An arginine on one helix of the target, a helix-turn-helix domain-containing protein, lies where the heavy and light chains of an antibody Fv meet. A phenylalanine sits one turn before it, and a loop bearing glutamates follows the helix.

Target: MDTPQLAEATDPTLVLLTVEEAARRLRIGRTTCFALIRAGELESIPVGRLRRVPADALAEYVARCRAQQRAA

Starting Fv: VH: QVQLVESGGGVVRPGRSLRLSCAASGFTFSKNQFNWVRQAPGKGLEWVAYINRRRGNKYYRDSVKGRFTISRDDSKNTLYLQMNSLRTEDTAVYYCARFKYEPSSDDDGYNGMDVWGLGTTVTVSS VL: DIVMTQSPLSLSVTPGEPASISCRSSQSRLDDYFVFFVDWYLQKPGHSPQLLIYLESNRFSGVPDRFSGSGSGTEYTLKISRVEAEDVGVYYCMQMSFDSLTFGQGTKLEIK

Co-folded model of the target and the binder:
């Protein structure tokens, strides 16, 4: 089951989220989201002193969590 | 028991290199993140470097960038610090510390350095 | 880098009395855009550091409830409601951002 190519390099709808926006979409706390980013579990990009989360990183994170559940 | 053991310290002249190792046991190394923290004689704690769980992310204090390299070998449960072009101000006890991350329904996204080694001493002098 | 400035640098406390240690950051924790968190560590004489408080206010497992942390913006505080002899050592605040960590200078706590 392949994810559609929604994030292929030219997708003009790709959105960079704040840490708080990413947390809200994942339905987790800001502190937990911060921890996920520092652990490298949730992808992020530095923009100067700001930290941003690519919107497609959320789906990738969820997919890994689901795969880990199946392997358990 | 959860344990971190540093090794590789010694006495060297300025400009030389040393490689520190930190051997981990009692926990799943690959699920954790790690720091090197140093303490000069009679001084406070100073963060040196950090490597997160996914190997491509490494961070350094400004004064060691380009000279020090943090790395990990998950197959050997070992953290490393390669220290090149050593200076007298690098003289310190070097600690490795685990930065534990345990997501769970009741966890706090745990961000603290909860396990520390006993340290290994690096002396840089002429 | 964010500089963390501790006050006081030395503290002498009568057993049973409260103690308070402040840590001021050189950068205000802004809104939702510039995020860092503050941990507190204790280094007892002759030992490696140990975690006390993470993310400003959460006590690490096994830390007595007489320890508490709080703060926001530029000011962060560790409080000990009743100091005991085992609390002797050097206390450090530490800011943790996404790509760096910075310790304060340390506060040496002694018993009168």

All structures and binding effects here are computer predictions, not measurements. Binder residues carry H: (heavy) or L: (light), target residues have no prefix, and numbering is sequential along each chain.

Initially, H:Tyr50 and H:Asn52 hydrogen-bond to the backbone of that arginine, Arg38, while light-chain side chains surround Phe34. Each mutant is compared with the parent, the best design so far.

## Mutant 1

Problem: Explain what L:D99E does to binding.

Solution: It leaves predicted binding about unchanged, so the parent stays. In CDR-L3, L:Asp99 only grazes Arg38 and Arg51. The longer glutamate forms a salt bridge with Arg51, and L:Asp31 gains one with Arg30, but these bring no evident advantage.

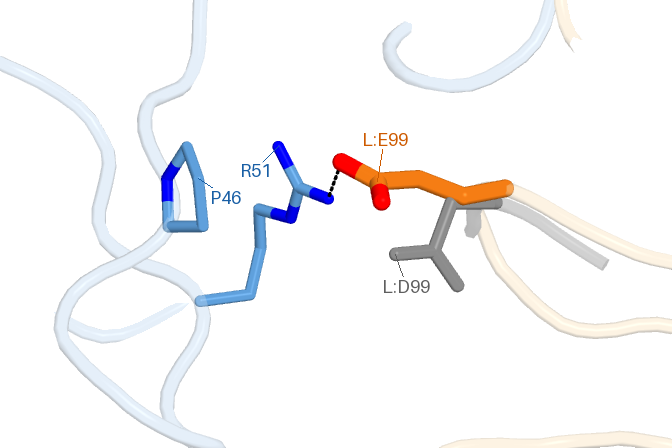
L:D99E near Pro46 and Arg51, with the old side chain gray, the new one orange and target residues blue. Each close-up shows one of several predicted models, with close polar atoms joined by dashes; the text goes by what most predictions agree on, which may be fewer bonds.

## Mutant 2

Problem: Should I expect H:R53H + L:D99K to boost binding?

Solution: No, expect a decline. The parent's H:Arg53, in CDR-H2, pairs with Glu41. Histidine may weaken that pairing, and lysine may repel Arg38 and Arg51, but the mutant cannot be placed reliably, so both ideas are conjecture.

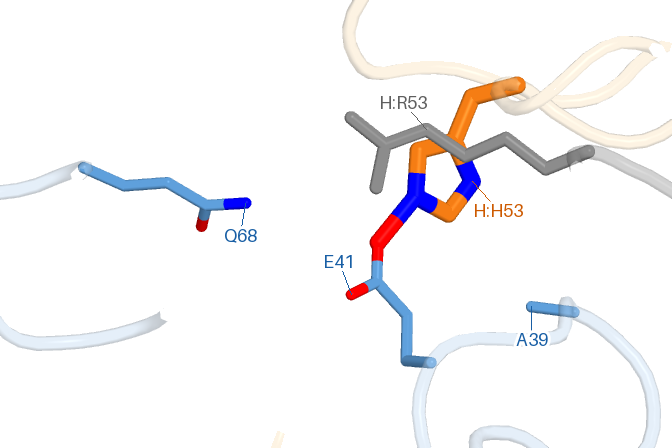
H:R53H with Ala39, Glu41 and Gln68.

## Mutant 3

Problem: I'm worried H:Y110L + L:F98L might wreck binding. Should I be?

Solution: No, the pair is predicted to enhance it and is carried forward. In CDR-H3, H:Tyr110 has no lasting contact, whereas leucine rests against Thr31, Phe34 and Ala35. L:Leu98 keeps the old contacts with Phe34, Ile37 and Arg51, though not Val19, and H:Arg54 and H:Arg55 gain hydrogen bonds to the target backbone. Leucines may fit this helix better than rings do, but neither mutation can be credited alone.

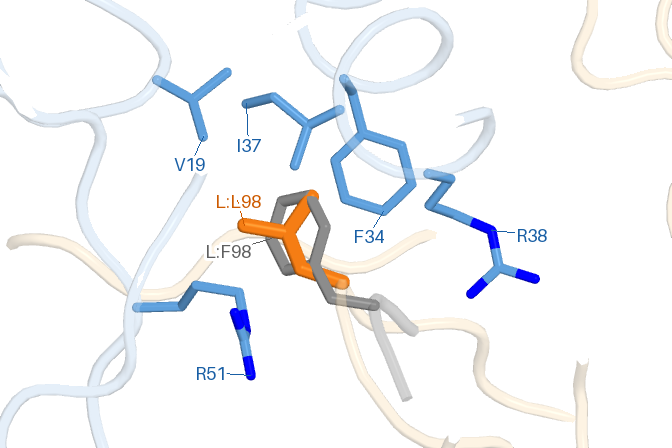
L:F98L among Val19, Phe34, Ile37, Arg38 and Arg51.

## Mutant 4

Problem: Is L:L98A a gain-of-affinity substitution?

Solution: No, it reduces predicted affinity. Alanine still touches Phe34 and Arg51 but no longer reaches Ile37, and the new hydrogen bonds from H:Arg54 and H:Arg55 disappear. A methyl group is probably too small to cover this largely hydrophobic patch, so leucine stays.

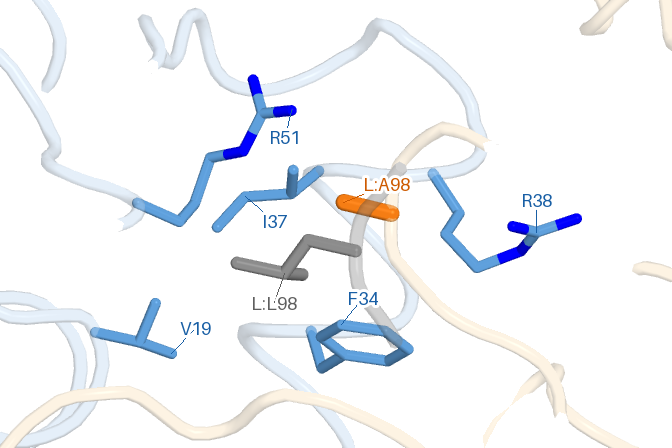
L:L98A beside Phe34, Ile37 and Arg51.

## Mutant 5

Problem: Should H:F99E + L:F34E be considered a downgrade from the parent?

Solution: No, it is a large predicted upgrade and becomes the parent. H:Phe99 in CDR-H3 only brushes Arg38, while glutamate lies against it and forms a salt bridge. In CDR-L1, L:Phe34 leans on Arg49 and Leu50, while its replacement just skims Leu50. L:Leu98 gains a backbone hydrogen bond to Arg38, and H:Leu110 leaves Thr31. Pairing the charge of Arg38 is a plausible reason, although the two mutations are not separated.

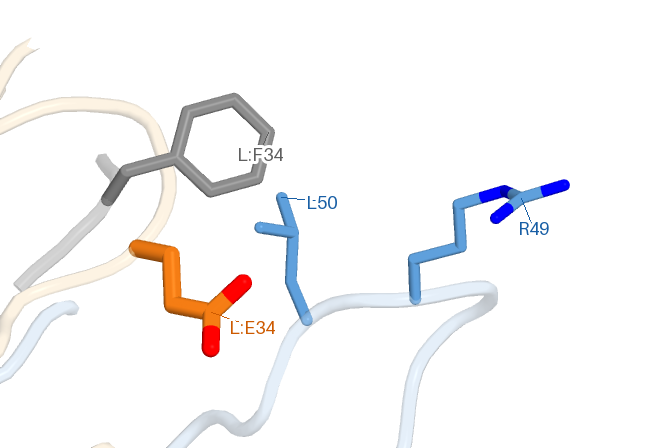
L:F34E next to Arg49 and Leu50.

## Mutant 6

Problem: Explain how H:N52L + H:R54K affects binding.

Solution: It severely impairs predicted binding. In CDR-H2, leucine touches Ala39 and Gly40 but cannot replace the hydrogen bond from H:Asn52 to the Arg38 backbone. Lysine keeps the salt bridge to Glu41 but loses packing against Glu41 and Arg64, and the L:Leu98 bond to Arg38 also goes. Exposed backbone near a helix end favors polar partners, which may explain part of the drop.

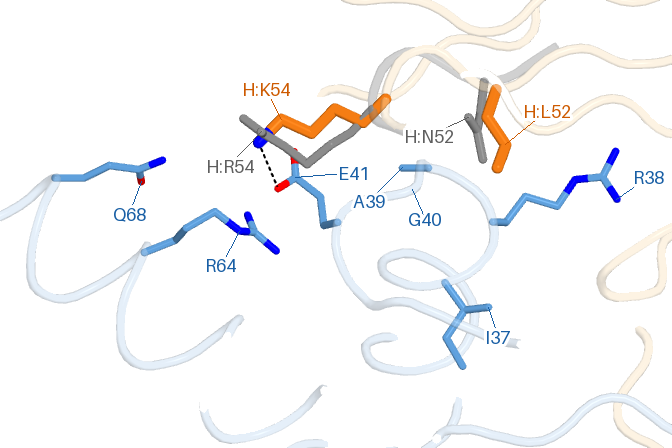
H:N52L and H:R54K along Arg38, Ala39, Gly40 and Glu41.

## Mutant 7

Problem: Should I expect a boost from H:R53Y + L:V35E?

Solution: No, expect little change, and the parent stays. H:Tyr53 trades arginine's salt bridge with Glu41 for a hydrogen bond and packing against Ala39 and Glu41. In CDR-L1, L:Glu35 keeps valine's contacts with Val19 and Phe34 and turns its Arg30 contact into a salt bridge. These exchanges may each be neutral, or they may cancel.

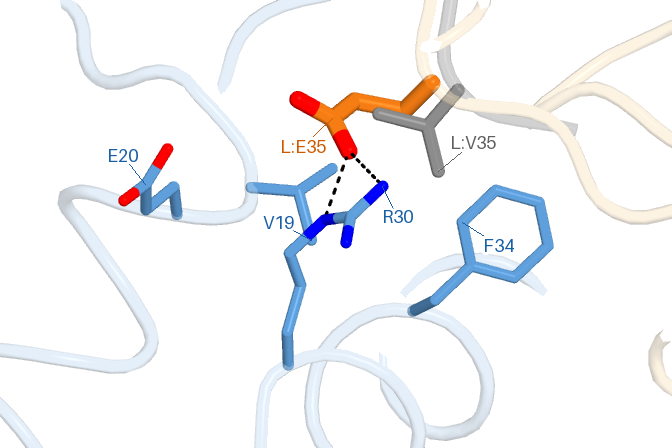
L:V35E with Val19, Glu20, Arg30 and Phe34.

## Mutant 8

Problem: Should I worry that H:R53W might wreck binding?

Solution: No, it is predicted to enhance binding, and this mutant becomes the parent. Tryptophan lies against Glu41, and H:Tyr101 gains a hydrogen bond to that residue, while the salt bridges from H:Arg53 and H:Arg54 are lost. A broad ring plus a hydrogen bond apparently serves this loop glutamate better than those charge pairs do.

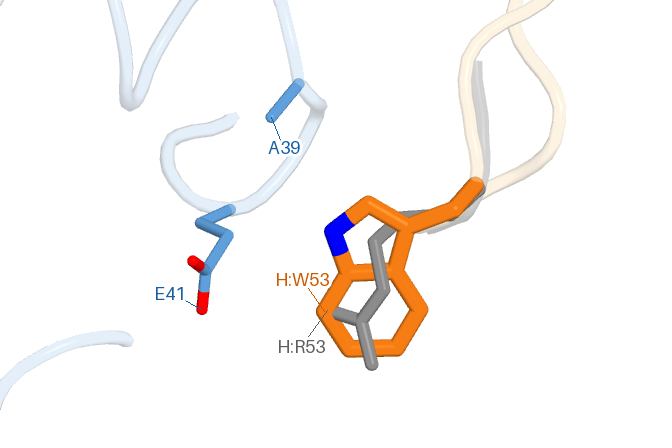
H:R53W beside Ala39 and Glu41.

## Mutant 9

Problem: Is H:Q33F a gain-of-affinity mutation?

Solution: No, computed affinity falls. H:Gln33 in CDR-H1 touches Ala39, and phenylalanine touches both Ala39 and Arg38, so the contacts alone do not explain the loss. The ring may crowd the polar groups gathered around Arg38.

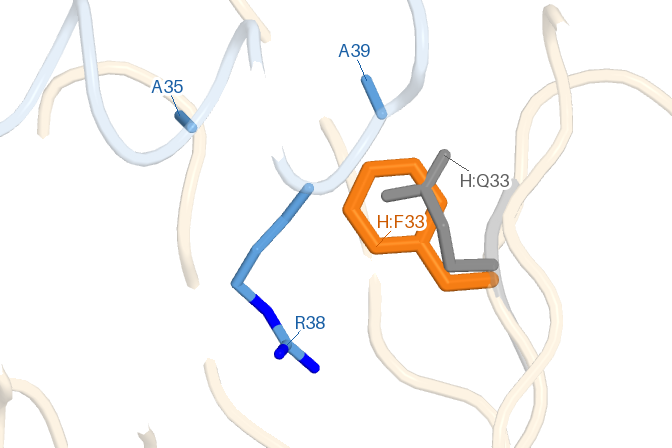
H:Q33F near Ala35, Arg38 and Ala39.

## Mutant 10

Problem: We would like to know whether H:Y50W is a downgrade from the parent.

Solution: Yes, it is a predicted downgrade. Either ring in this CDR-H2 position rests against Arg38, but only tyrosine hydrogen-bonds to its backbone. The L:Leu98 bond to Arg38 is lost too, and new packing by H:Gln33 and H:Tyr101 does not compensate. The tyrosine hydroxyl seems worth more than extra aromatic surface.

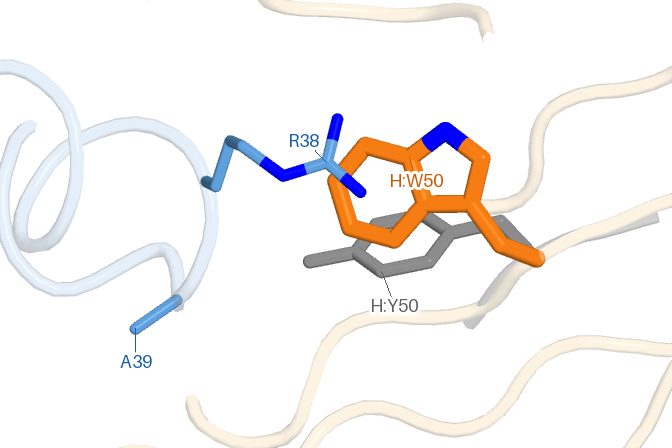
H:Y50W with Arg38 and Ala39.

## Mutant 11

Problem: Explain what L:D32L + L:S97R does to binding.

Solution: Modelled binding is essentially unchanged, and the pair is not kept. Neither L:Asp32 nor its replacement holds a contact with the target. L:Ser97 bonds to Arg38 through its own backbone, as arginine also does, which probably explains the tolerance.

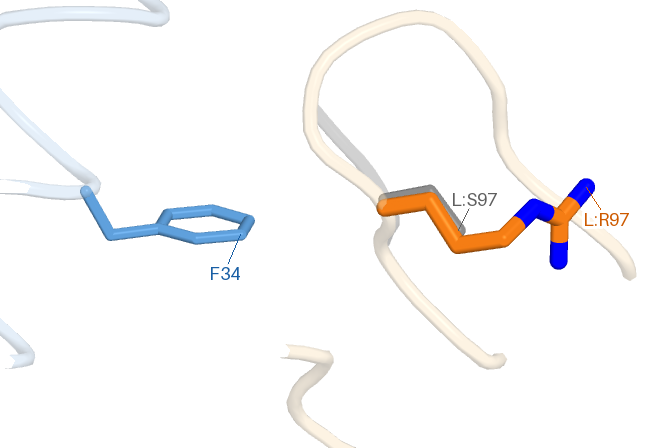
L:S97R shown with Phe34.

## Mutant 12

Problem: Should I expect H:N52L + H:E99V to boost binding?

Solution: No, expect a steep decline. The mutations remove two polar partners of Arg38: the amide that bonds to its backbone and the carboxylate that pairs with its charge. Nonpolar side chains can do neither job, though this reading rests on the parent because the mutant's modelled placement is uncertain.

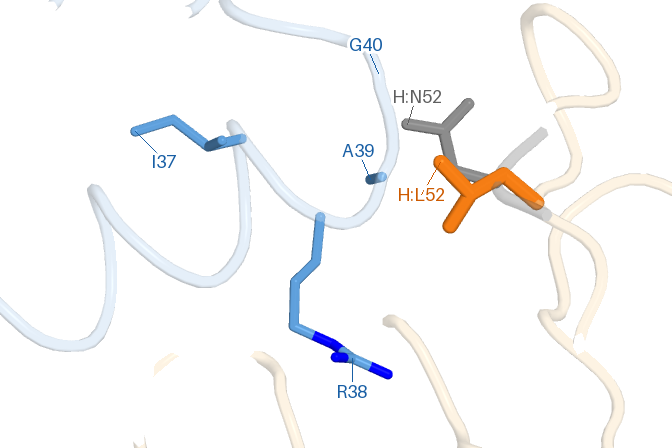
H:N52L near Ile37, Arg38, Ala39 and Gly40.

## Mutant 13

Problem: I'm worried L:E34F + L:L98Q might hurt binding. Should I be?

Solution: Yes, binding is predicted to worsen. In the current parent, L:Glu34 touches Leu50 and forms a salt bridge with Arg52, whereas phenylalanine only grazes Arg49 and Leu50. L:Gln98 keeps Phe34, Ile37 and Arg51 but loses Val19 and the backbone bond to Arg38. The missing charge, a polar amide on a hydrophobic patch, or both could be responsible.

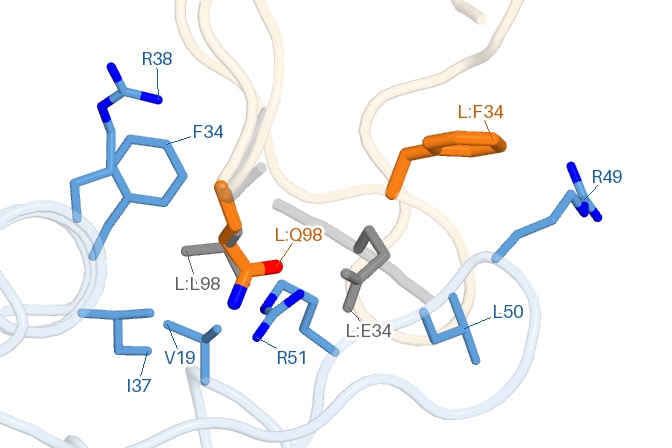
L:E34F and L:L98Q with Val19, Phe34, Arg38, Arg49 and Leu50.

## Mutant 14

Problem: Is L:F37E + L:M96V a gain-of-affinity combination?

Solution: No, it lowers predicted affinity. L:Phe37 in CDR-L1 covers Thr31 and Phe34, but glutamate retains only Phe34. In CDR-L3, valine keeps methionine's partners, Phe34 and Arg38. Nearby, the Arg52 salt bridge and the L:Leu98 bond to Arg38 vanish, suggesting that hydrophobic bulk here helps position the light-chain loops.

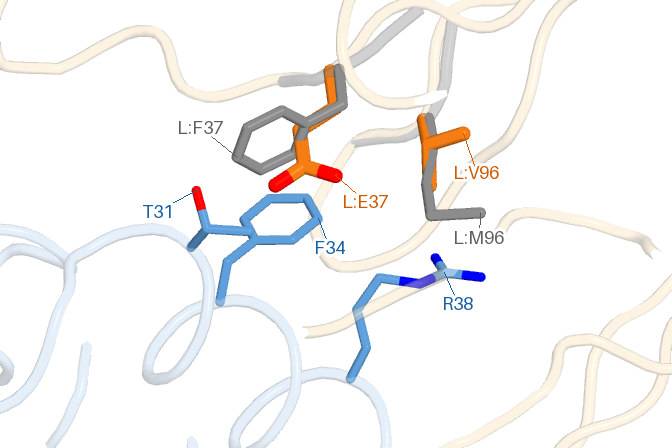
L:F37E and L:M96V around Thr31, Phe34 and Arg38.

## Mutant 15

Problem: Should we count L:E34L + L:F36L as a downgrade?

Solution: Yes, it is modelled as one. Neither CDR-L1 leucine stays in touch with the target. L:Phe36 has only a glancing contact with Phe34 to lose, so the hold of L:Glu34 on Leu50 and Arg52 is the likelier cost.

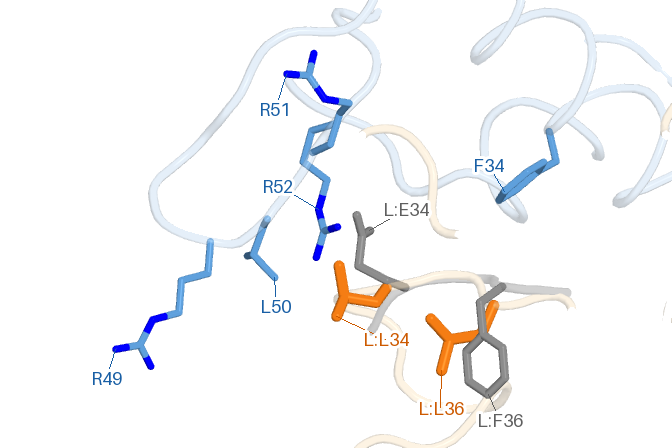
L:E34L and L:F36L with Phe34, Leu50 and Arg52.

## Mutant 16

Problem: Explain the effect of H:L110F + L:E34L on binding.

Solution: The pair impairs predicted binding. H:Leu110 sits against Phe34 and Ala35, while phenylalanine scarcely reaches Ala35, much as the original tyrosine makes no lasting contact. L:Leu34 again forfeits the Arg52 salt bridge. Either loss may matter, and new salt bridges to Glu41 and Arg30 do not rescue the mutant.

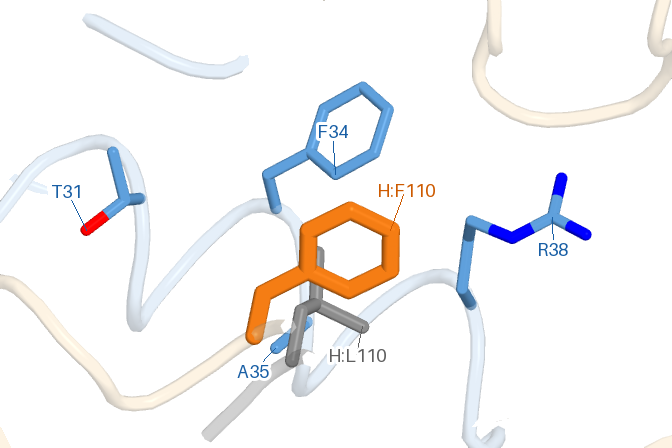
H:L110F near Thr31, Phe34, Ala35 and Arg38.

## Mutant 17

Problem: Should I expect H:Y101D + L:V35R to boost binding?

Solution: No, a large decline is predicted. H:Tyr101 in CDR-H3 spans Ala35, Ala39 and Glu41, whereas aspartate keeps none of them and may be repelled by Glu41. L:Arg35 abandons valine's place by Val19, Arg30 and Phe34 and bonds to the Arg49 backbone instead. H:Gln33, H:Trp53 and H:Arg54 also lose contacts, suggesting a wider disturbance.

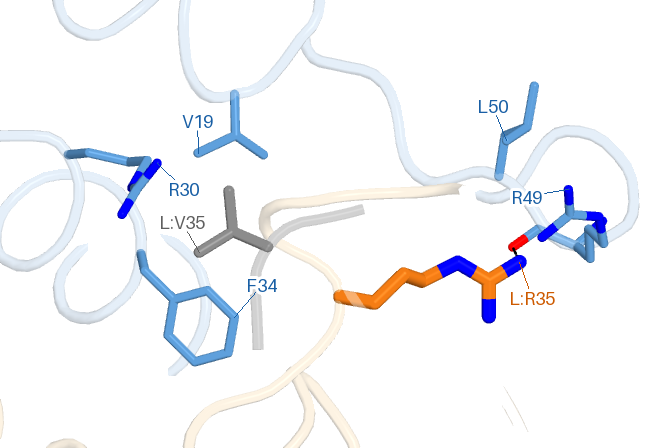
L:V35R with Val19, Arg30, Phe34, Arg49 and Leu50.

## What the target wants

The best design is mutant 8, which carries H:R53W + H:F99E + H:Y110L + L:F34E + L:F98L and is predicted to bind far better than the start.

Final Fv: VH: QVQLVESGGGVVRPGRSLRLSCAASGFTFSKNQFNWVRQAPGKGLEWVAYINWRRGNKYYRDSVKGRFTISRDDSKNTLYLQMNSLRTEDTAVYYCAREKYEPSSDDDGLNGMDVWGLGTTVTVSS VL: DIVMTQSPLSLSVTPGEPASISCRSSQSRLDDYEVFFVDWYLQKPGHSPQLLIYLESNRFSGVPDRFSGSGSGTEYTLKISRVEAEDVGVYYCMQMSLDSLTFGQGTKLEIK

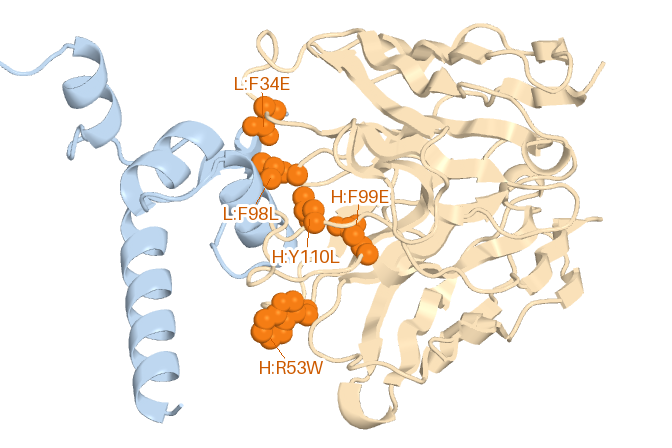
The final complex, with the target pale blue, the binder pale orange and side chains that differ from the start as orange spheres.

The predictions favor polar partners around Arg38: H:Glu99 for its charge, and H:Tyr50 and H:Asn52 for its backbone. Around Phe34 they favor hydrophobic cover from H:Leu110, L:Leu98, L:Phe37 and L:Met96. At the edges, they favor the rings of H:Trp53 and H:Tyr101 against Glu41, and the acidic L:Glu34 near Arg52. Several of these preferences come from paired mutations, so their individual weights are uncertain.

They disfavor replacing the polar groups near Arg38 with hydrophobic ones, enlarging H:Gln33 to phenylalanine, or shrinking L:Leu98 to alanine. Extra salt bridges to Arg30 or Arg51 bring no clear predicted gain.